# A minibinder against FAD assembly factor SdhE

The target is FAD assembly factor SdhE from Pseudomonadota.

Target sequence: MTENGTPLASETQTPEKAESLENRRKRLRFRSWHRGTREMDLLMGSFADAHVGGFDHAMLDRFEALLELGDPDLYDWMSGREPVPAEHDNDVMRLLTAFRYTPRQGS

Starting binder sequence: QELKYLKRYFNDYKDYLLELLEDIKRNDSKSLREQFYEIYKDAMKNIKKKREYYKGDKEIQDFLREMERYFEDIKRKVLRVEEERLRRQQ

Predicted complex (target, then binder):
């Protein structure tokens, strides 16, 4: 006896109403630049500027989940002070931990 | 410098919220209202974090209070959109 309208979690997804790829990229780039400290803004925002333009929806899903994580953890993983836990190890996280922000020298 | 950083940081939120307000005025929808409140709550959460972090800096506290009032005013305009639409239909 399964039919008849359990609206739990199934009613809200229409394929054509999904946020456009460009709007998702814009929104997640905004979140990356607004972490809340200058250093984390620069690290995450610079990563997003370098990579988010090439992400498809699946990679944006993983990046969005990554952005929900705490900045101290993200910083420790990006700096190499701590290994990435297995539950967070995916293609986007590997791009993040391989990313090396180098500030431009003045000239 | 800290205030210059905070001005960029929170003016970006202001601009985003104003854009959503204009979108809601053009074509009010549940999805747009949910987006607005998500960004609004995030902005207010960060106001509170910065208030605590910069405790004792009067200039920054005054700025944060100003931005908080601005965000609240935009929210009130979103809430009044339906009232203005109904008034026009008379």
């Amino acid at each position: 006896m399964t039919e008849n309208g359990t609206p739990l979690a199934s009613e809200t997804q229409t394929p054509e109403k999904a946020e456009s790829l460009e709007n998702r990229r814009k929104r997640l780039r905004f979140r990356s630049w607004h972490r809340g400290t200058r250093e984390m803004d620069l690290l995450m925002g610079s990563f997003a500027d370098a990579h988010v333009g090439g992400f498809d929806h699946a990679m944006l899903d993983r990046f969005e989940a990554l952005l929900e994580l705490g900045d101290p953890d993200l910083y420790d993983w990006m700096s190499g002070r701590e290994p990435v836990p297995a539950e967070h190890d995916n293609d986007v996280m590997r791009l993040l931990t391989a990313f090396r922000y180098t500030p431009r020298q003045g000239s | 410098q800290e205030l210059k950083y905070l001005k960029r940081y929170f003016n970006d939120y202001k601009d985003y919220l104003l854009e959503l307000l204009e979108d809601i005025k053009r074509n009010d929808s549940k999805s747009l209202r949910e987006q607005f409140y998500e960004i609004y709550k995030d902005a207010m959460k960060n106001i509170k974090k910065k208030r605590e972090y910069y405790k004792g800096d009067k200039e920054i506290q005054d700025f944060l209070r100003e931005m908080e009032r601005y965000f609240e005013d935009i929210k009130r305009k979103v809430l009044r959109v339906e009232e203005e639409r109904l008034r026009r239909q008379q």

All structures, and all judgments of whether a swap helps, harms or preserves binding, are computed rather than measured.

Design 1. Swapping tyrosine 5 to leucine, in the binder's first helix, leaves predicted binding about unchanged. Tyr5 lies against target Thr37, Arg38 and Asp41, and hydrogen-bonds to Asp41 and the Thr37 backbone. Leucine, with neither ring nor hydroxyl, finds no lasting partner, and the binder docks differently. The starting sequence remains the template, the best design so far and the one on which the next swap is made.

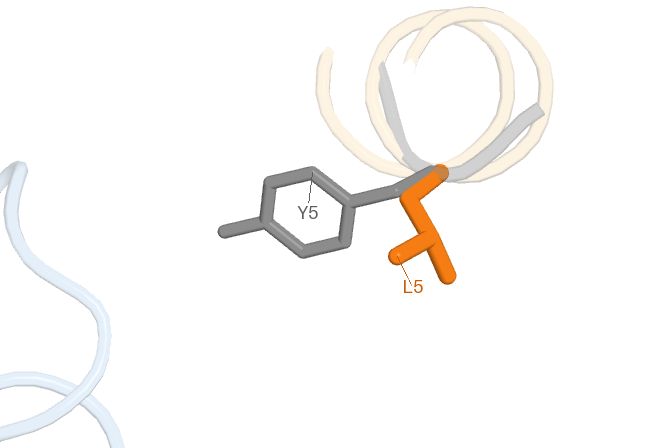
Tyrosine 5 to leucine, with the old binder overlaid on the new pose, the old side chain gray and the new one orange; target residues, blue in other close-ups, are too distant to draw. Dashes in these pictures mark polar contacts in a single prediction; some don't hold up in repeat predictions, and the text doesn't count them.

Design 2. The binder with tyrosine 5 changed to arginine roughly matches the template in predicted binding. In place of the tyrosine's contacts, a positive charge now sits near target Arg38, also positive. The binder shifts, parting its Arg8 from target Asp41, while its Gln35 meets target Glu19 and its Glu38 forms a salt bridge with target Arg27, albeit near the like charge of target Glu64. Gains and losses may cancel, and the template stays.

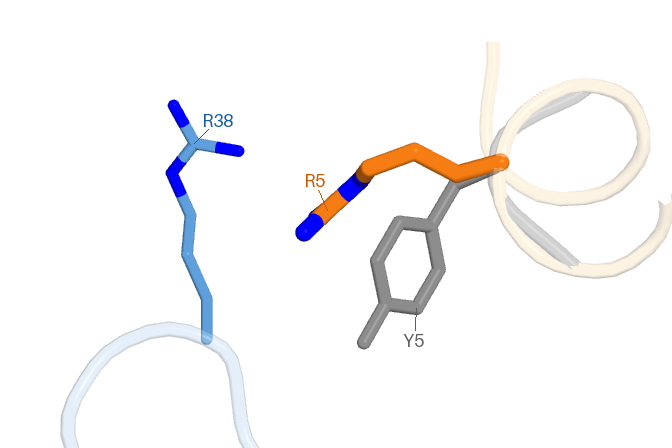
Tyrosine 5 to arginine beside target Arg38, with the old binder overlaid on the new pose.

Design 3. Modeling suggests that, on swapping tyrosine 5 to threonine, the binder retains about the same affinity. Threonine has a hydroxyl but little reach, and makes no consistent contact. The binder again moves and loses the Arg8 salt bridge, while its Tyr16 and Glu38 engage target Arg27 and its Gln35 meets target Glu19. This template, which is retained, seems able to offset the loss of Tyr5 by settling differently.

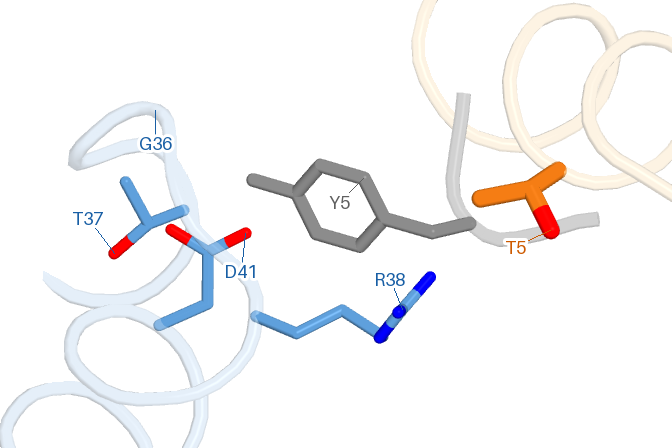
Tyrosine 5 to threonine, with target Gly36, Thr37, Arg38 and Asp41.

Design 4. Swapping lysine 50 to arginine, in the binder's second helix, weakens predicted binding. Lys50 donates a hydrogen bond to the backbone of target Gly36, whereas arginine only grazes Gly36 and Asp41. As the binder shifts, its Tyr5 no longer rests on target Thr37, and its Arg8 and Asp12 lose their bonds to target Asp41 and His34, respectively. Since the charge is conserved, the broader tip of arginine is the likely difficulty.

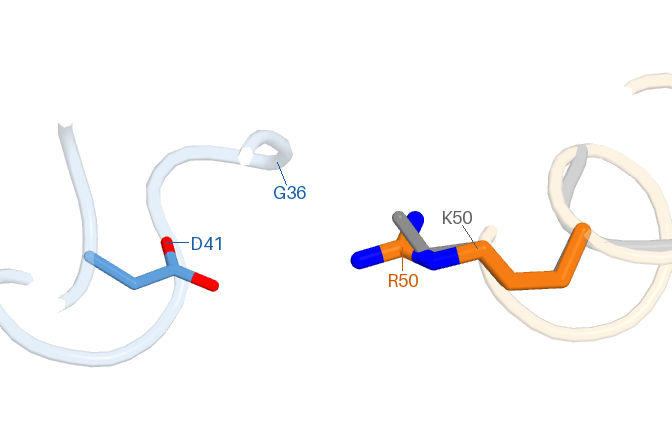
Lysine 50 to arginine near target Gly36 and Asp41, with the old binder overlaid on the new pose.

Design 5. The binder with aspartate 12 changed to valine is predicted to fall far short of the template. From the first helix, Asp12 lies against target Phe30 and His34 and hydrogen-bonds to the histidine. Valine's branched hydrocarbon side chain cannot make that bond, which may explain the loss. The variant has no reliable placement on the target, so its contacts cannot be described.

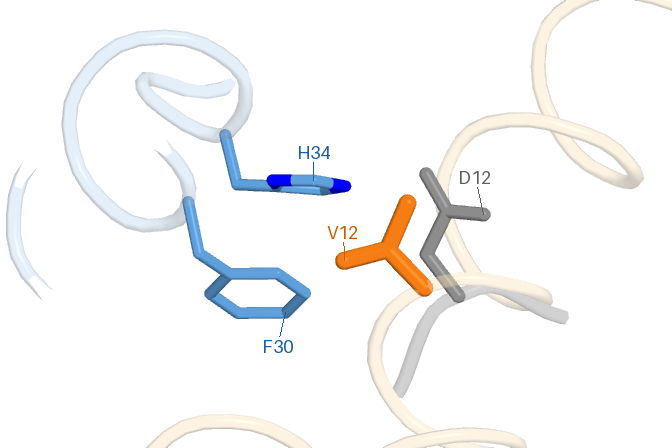
Aspartate 12 to valine near target Phe30 and His34, with the variant overlaid on the earlier pose.

Design 6. Modeling suggests that, on swapping arginine 8 to tyrosine, the binder loses affinity. Arg8, in the first helix, forms a salt bridge with target Asp41; the neutral tyrosine makes no persistent contact. Binder Glu38 also comes near target Glu64. An attraction lost and a possible repulsion gained would account for the decline, and Arg8 stays.

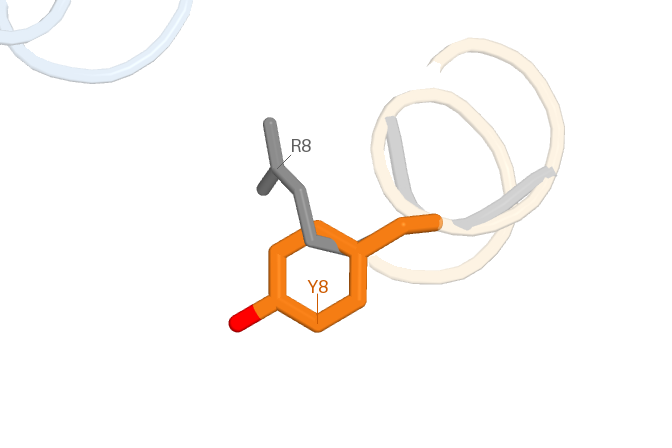
Arginine 8 to tyrosine, with the old binder overlaid on the new pose and no target residue near enough to draw.

Design 7. Swapping tyrosine 13 to leucine, in the first helix, strengthens predicted binding. Both side chains rest against target Phe30 and His34, but the smaller, wholly nonpolar leucine may let the helices seat more favorably. In the shifted pose, binder Gln35 lies against target Arg27 and binder Glu38 pairs with target Arg31. These gains apparently outweigh the loss of the Arg8 salt bridge and the approach of Glu38 to target Glu68. This design becomes the template.

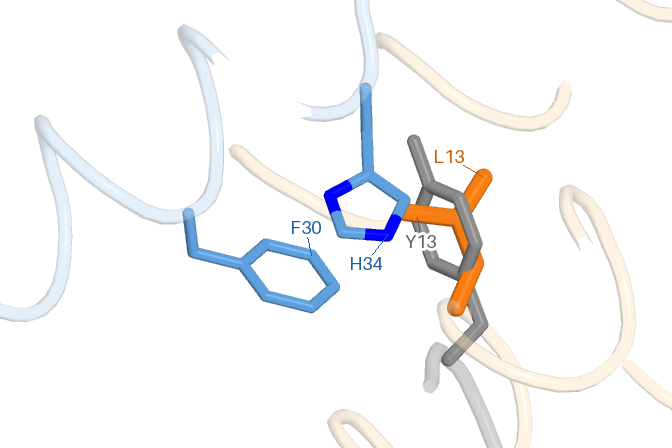
Tyrosine 13 to leucine, with target Phe30 and His34.

Design 8. The binder with tyrosine 9 changed to lysine is predicted to underperform the template by a wide margin. In the template's first helix, Tyr9 lies against the target loop at His34 and Gly36 and hydrogen-bonds to the His34 backbone. With lysine, no dependable docking emerges. A flexible, charged chain seems unable to replace the ring in this setting, though there are no new contacts to show why.

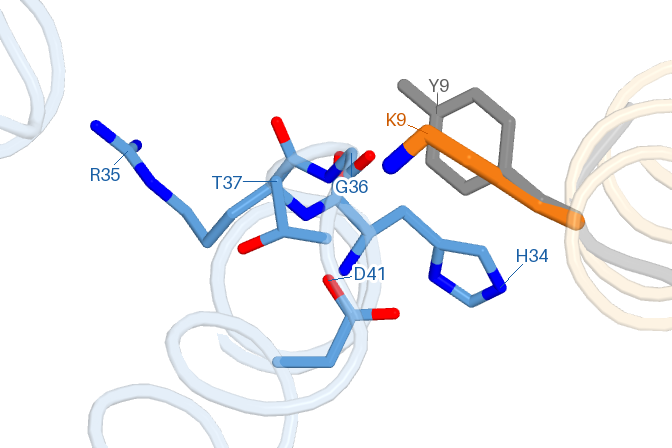
Tyrosine 9 to lysine near target His34, Arg35, Gly36, Thr37 and Asp41, with the variant overlaid on the earlier pose.

Design 9. Modeling suggests that, on swapping tyrosine 9 to alanine, the binder loses affinity. The small methyl group gives up the tyrosine's contacts and meets target Trp33 instead. As the binder moves, its Phe10 reaches target His34, and its Asp12 and Lys50 form salt bridges with target Arg29 and Asp41. These seem poor compensation, because binder Tyr5 lets go of target Thr37 and Asp12 loses its hydrogen bond to His34.

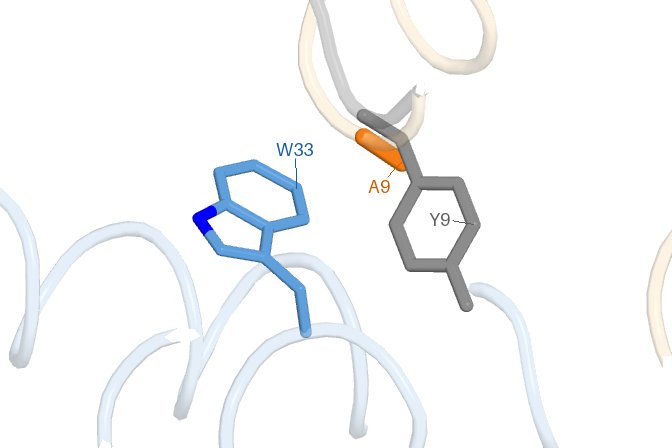
Tyrosine 9 to alanine beside target Trp33, with the old binder overlaid on the new pose.

Design 10. Swapping aspartate 12 to glycine greatly weakens predicted binding. The side chain that touches and hydrogen-bonds to target His34 disappears, and the binder cannot be placed with any certainty. Glycine may also loosen the helix, but the similar result with valine points to the missing carboxylate as the shared cause.

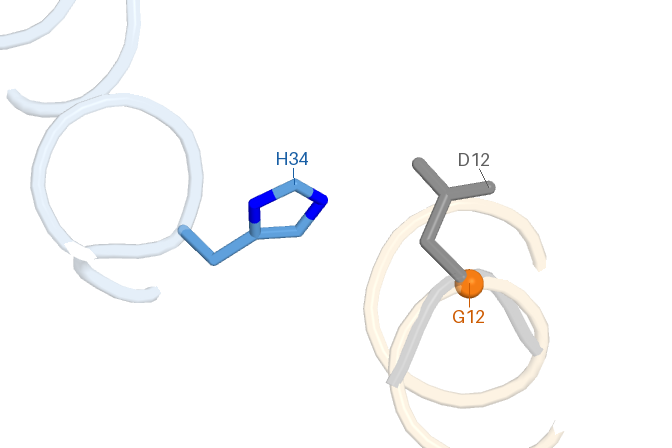
Aspartate 12 to glycine beside target His34, with the variant overlaid on the earlier pose.

Design 11. The binder with aspartate 12 changed to glutamate is predicted to outbind the template. Glutamate keeps the carboxylate and, like aspartate, both touches target His34 and hydrogen-bonds to it. The contacts therefore do not explain the gain, although the extra methylene may allow a more relaxed bond geometry. Glu12 joins Leu13 in the template.

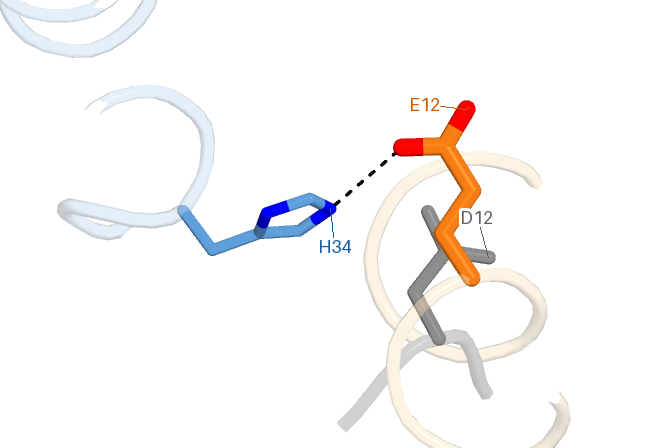
Aspartate 12 to glutamate, with target His34.

Design 12. Modeling suggests that, on swapping isoleucine 39 to methionine, the binder loses affinity. Ile39, in the second helix, sits against target Phe30. The longer methionine keeps that contact and reaches target Arg31 too, but binder Gln35 loses a hydrogen bond to target Asn23. That loss, perhaps with the cost of ordering a more flexible side chain, appears to outweigh the added contact. Ile39 stays.

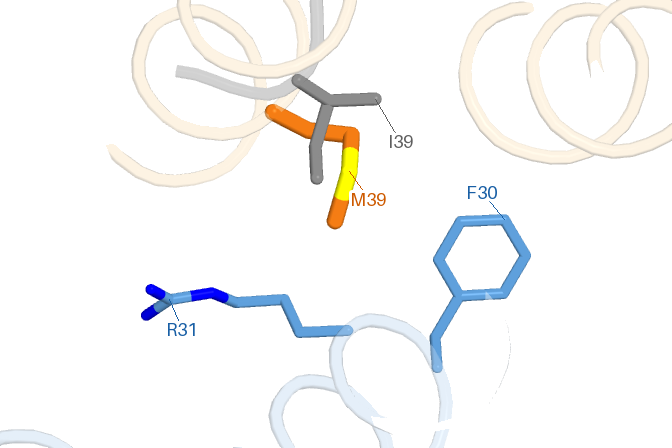
Isoleucine 39 to methionine, with target Phe30 and Arg31.

Design 13. Swapping tyrosine 9 to lysine, now on the template carrying Glu12, greatly strengthens predicted binding. Lysine stays against target His34, trades the tyrosine's backbone hydrogen bond there for one to the backbone of target Trp33, and forms a salt bridge with target Asp41. Binder Tyr5 ceases to lean on Asp41 but gains a hydrogen bond to the target Arg38 backbone. Only position 12 distinguishes this binder from design 8, so the predicted value of lysine depends on that neighbor, one helical turn away. Glutamate may hold the helix where the lysine can reach its partners. Lys9 enters the template.

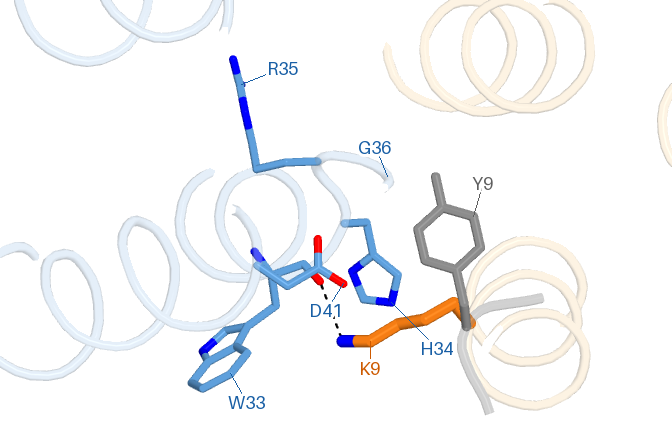
Tyrosine 9 to lysine, with target Trp33, His34, Arg35, Gly36 and Asp41.

Design 14. The binder with lysine 9 changed to arginine falls far below the template in predicted binding. Arginine rests against target Trp33 but reproduces neither the backbone hydrogen bond nor the salt bridge to target Asp41. Binder Tyr5 loses its bonds to the target backbone, and binder Gln35 leaves target Glu19, although the binder's own Glu19 pairs with target Lys26. The site appears to suit lysine's compact ammonium group, and positive charge alone is not enough.

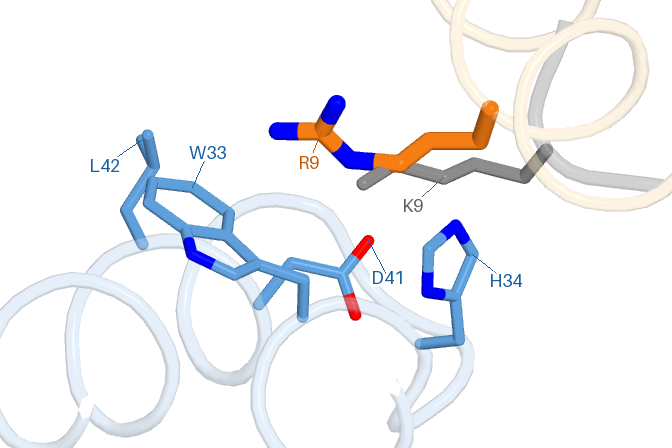
Lysine 9 to arginine, with target Trp33, His34, Asp41 and Leu42.

Design 15. Modeling suggests that, on swapping glutamine 35 to asparagine, the binder suffers a large loss of affinity. From the second helix, Gln35 touches target Glu19 and Arg27 and hydrogen-bonds to target Asn23. Asparagine carries the same amide on a shorter stem and keeps only the Arg27 contact, suggesting that reach matters. Binder Glu12 also fits less closely against target His34. New contacts from binder Lys9 to target Asp41 and binder Glu19 to target Lys26 evidently do not compensate.

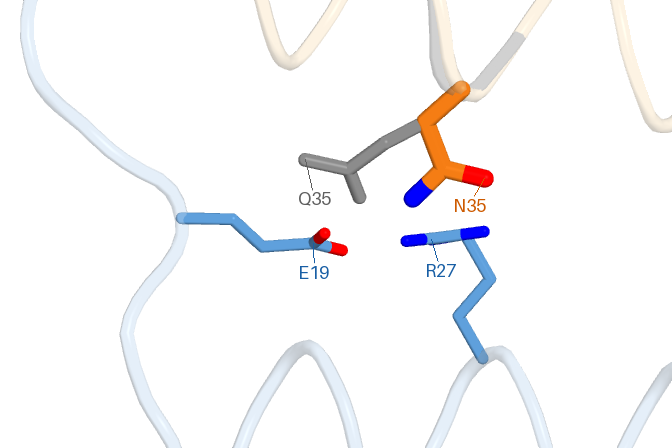
Glutamine 35 to asparagine near target Glu19 and Arg27, with the old binder overlaid on the new pose.

Design 16. Swapping glutamine 35 to valine sharply weakens predicted binding. Valine likewise touches only target Arg27. Binder Tyr16 gains contact with target Lys26, but packing is lost between binder Glu12 and target His34, and between binder Glu38 and Ile39 and target Arg31. Short side chains, polar or nonpolar, thus fare poorly here, probably because they cannot span the gap to target Asn23 and Glu19.

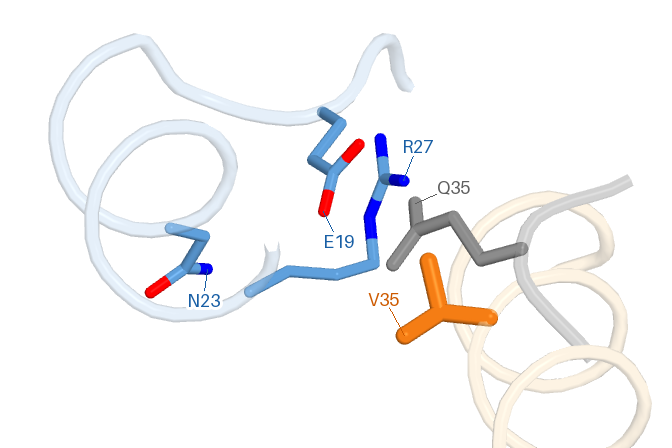
Glutamine 35 to valine, with target Glu19, Asn23 and Arg27.

Design 17. The binder with serine 31 changed to glycine is predicted to underperform the template. Ser31, near the start of the second helix, only brushes target Lys17 and Glu19, and glycine is just as loosely associated with target Glu16. Binder Lys9 gains packing against target Asp41, but binder Gln35 loses contact with target Glu19. The effect may be indirect, with glycine loosening the turn that supports Gln35.

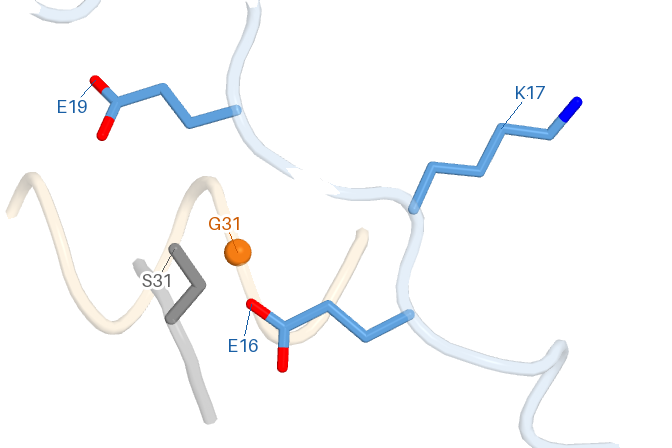
Serine 31 to glycine, with target Glu16, Lys17 and Glu19.

Design 18. Modeling suggests that, on swapping tyrosine 5 to glutamine, the binder loses much of its affinity. In this template Tyr5 lies along target Thr37 and Arg38 and hydrogen-bonds to their backbone and to target Asp41. Glutamine can form hydrogen bonds but lacks the rigid ring, and no trustworthy pose results. The interface may now rely on Tyr5 more than it does in designs 1 to 3, although those test different replacements.

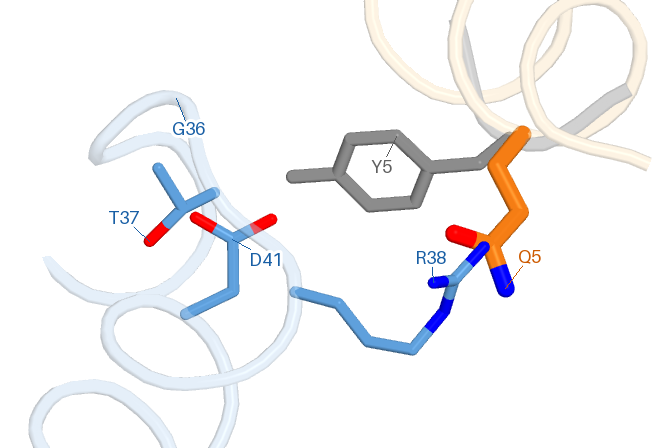
Tyrosine 5 to glutamine near target Gly36, Thr37, Arg38 and Asp41, with the variant overlaid on the earlier pose.

Design 19. Swapping serine 31 to proline weakens predicted binding. Where serine skims the target, proline sits against target Glu16, and binder Glu19 gains a salt bridge with target Lys26. These added contacts do not explain the decline. Since glycine also does worse, the position may be sensitive to changes in backbone behavior. Ser31 stays.

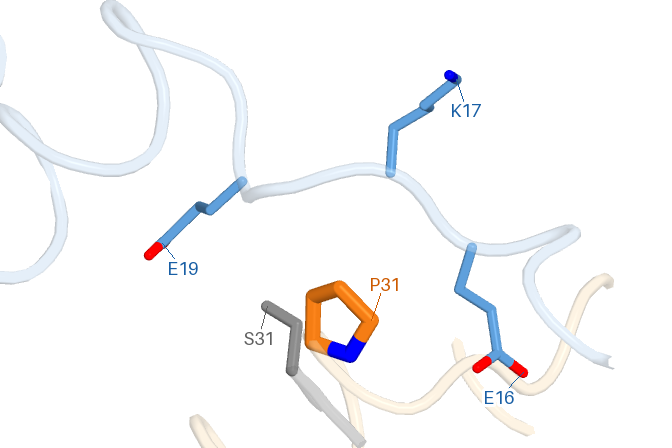
Serine 31 to proline, with target Glu16, Lys17 and Glu19.

The best binder overall is design 13, which combines tyrosine 13 to leucine, aspartate 12 to glutamate and tyrosine 9 to lysine. Its predicted binding is far better than that of the starting sequence, and its interface is modeled with confidence.

Final binder sequence: QELKYLKRKFNELKDYLLELLEDIKRNDSKSLREQFYEIYKDAMKNIKKKREYYKGDKEIQDFLREMERYFEDIKRKVLRVEEERLRRQQ

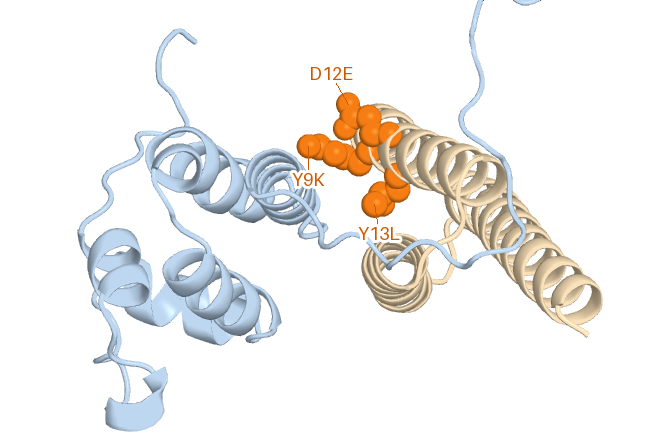
The whole final complex, with the target pale blue, the binder pale orange and the side chains that differ from the start shown as orange spheres.

The predictions favor a binder whose first helix grips the target from Phe30 to Asp41, including the loop backbone. Binder position 12 calls for a carboxylate facing target His34, with glutamate preferred to aspartate. With that glutamate present, position 9 does best as lysine, linking the target's Trp33 backbone and Asp41. Leucine is preferred to tyrosine at position 13, against target Phe30 and His34, while tyrosine at position 5 holds target Thr37, Arg38 and Asp41.

On the second helix, the predictions favor glutamine at 35, long enough to reach target Asn23; isoleucine at 39, against target Phe30 and Arg31; and lysine at 50, bonded to the target Gly36 backbone. The final model also places binder Tyr16 on target Phe30, binder Asn46 at the target His34 backbone, and binder Glu38 and Asp42 against the basic patch of target Arg27 and Arg31, though no swap tests these positions.

The predictions argue against removing the acid at 12, shortening the side chain at 35, exchanging lysine for arginine at 9 or 50, and using glutamine at 5, tyrosine at 8, methionine at 39, or glycine or proline at 31. Above all, they favor polar groups of suitable reach and shape, chosen together with their neighbors on the helix.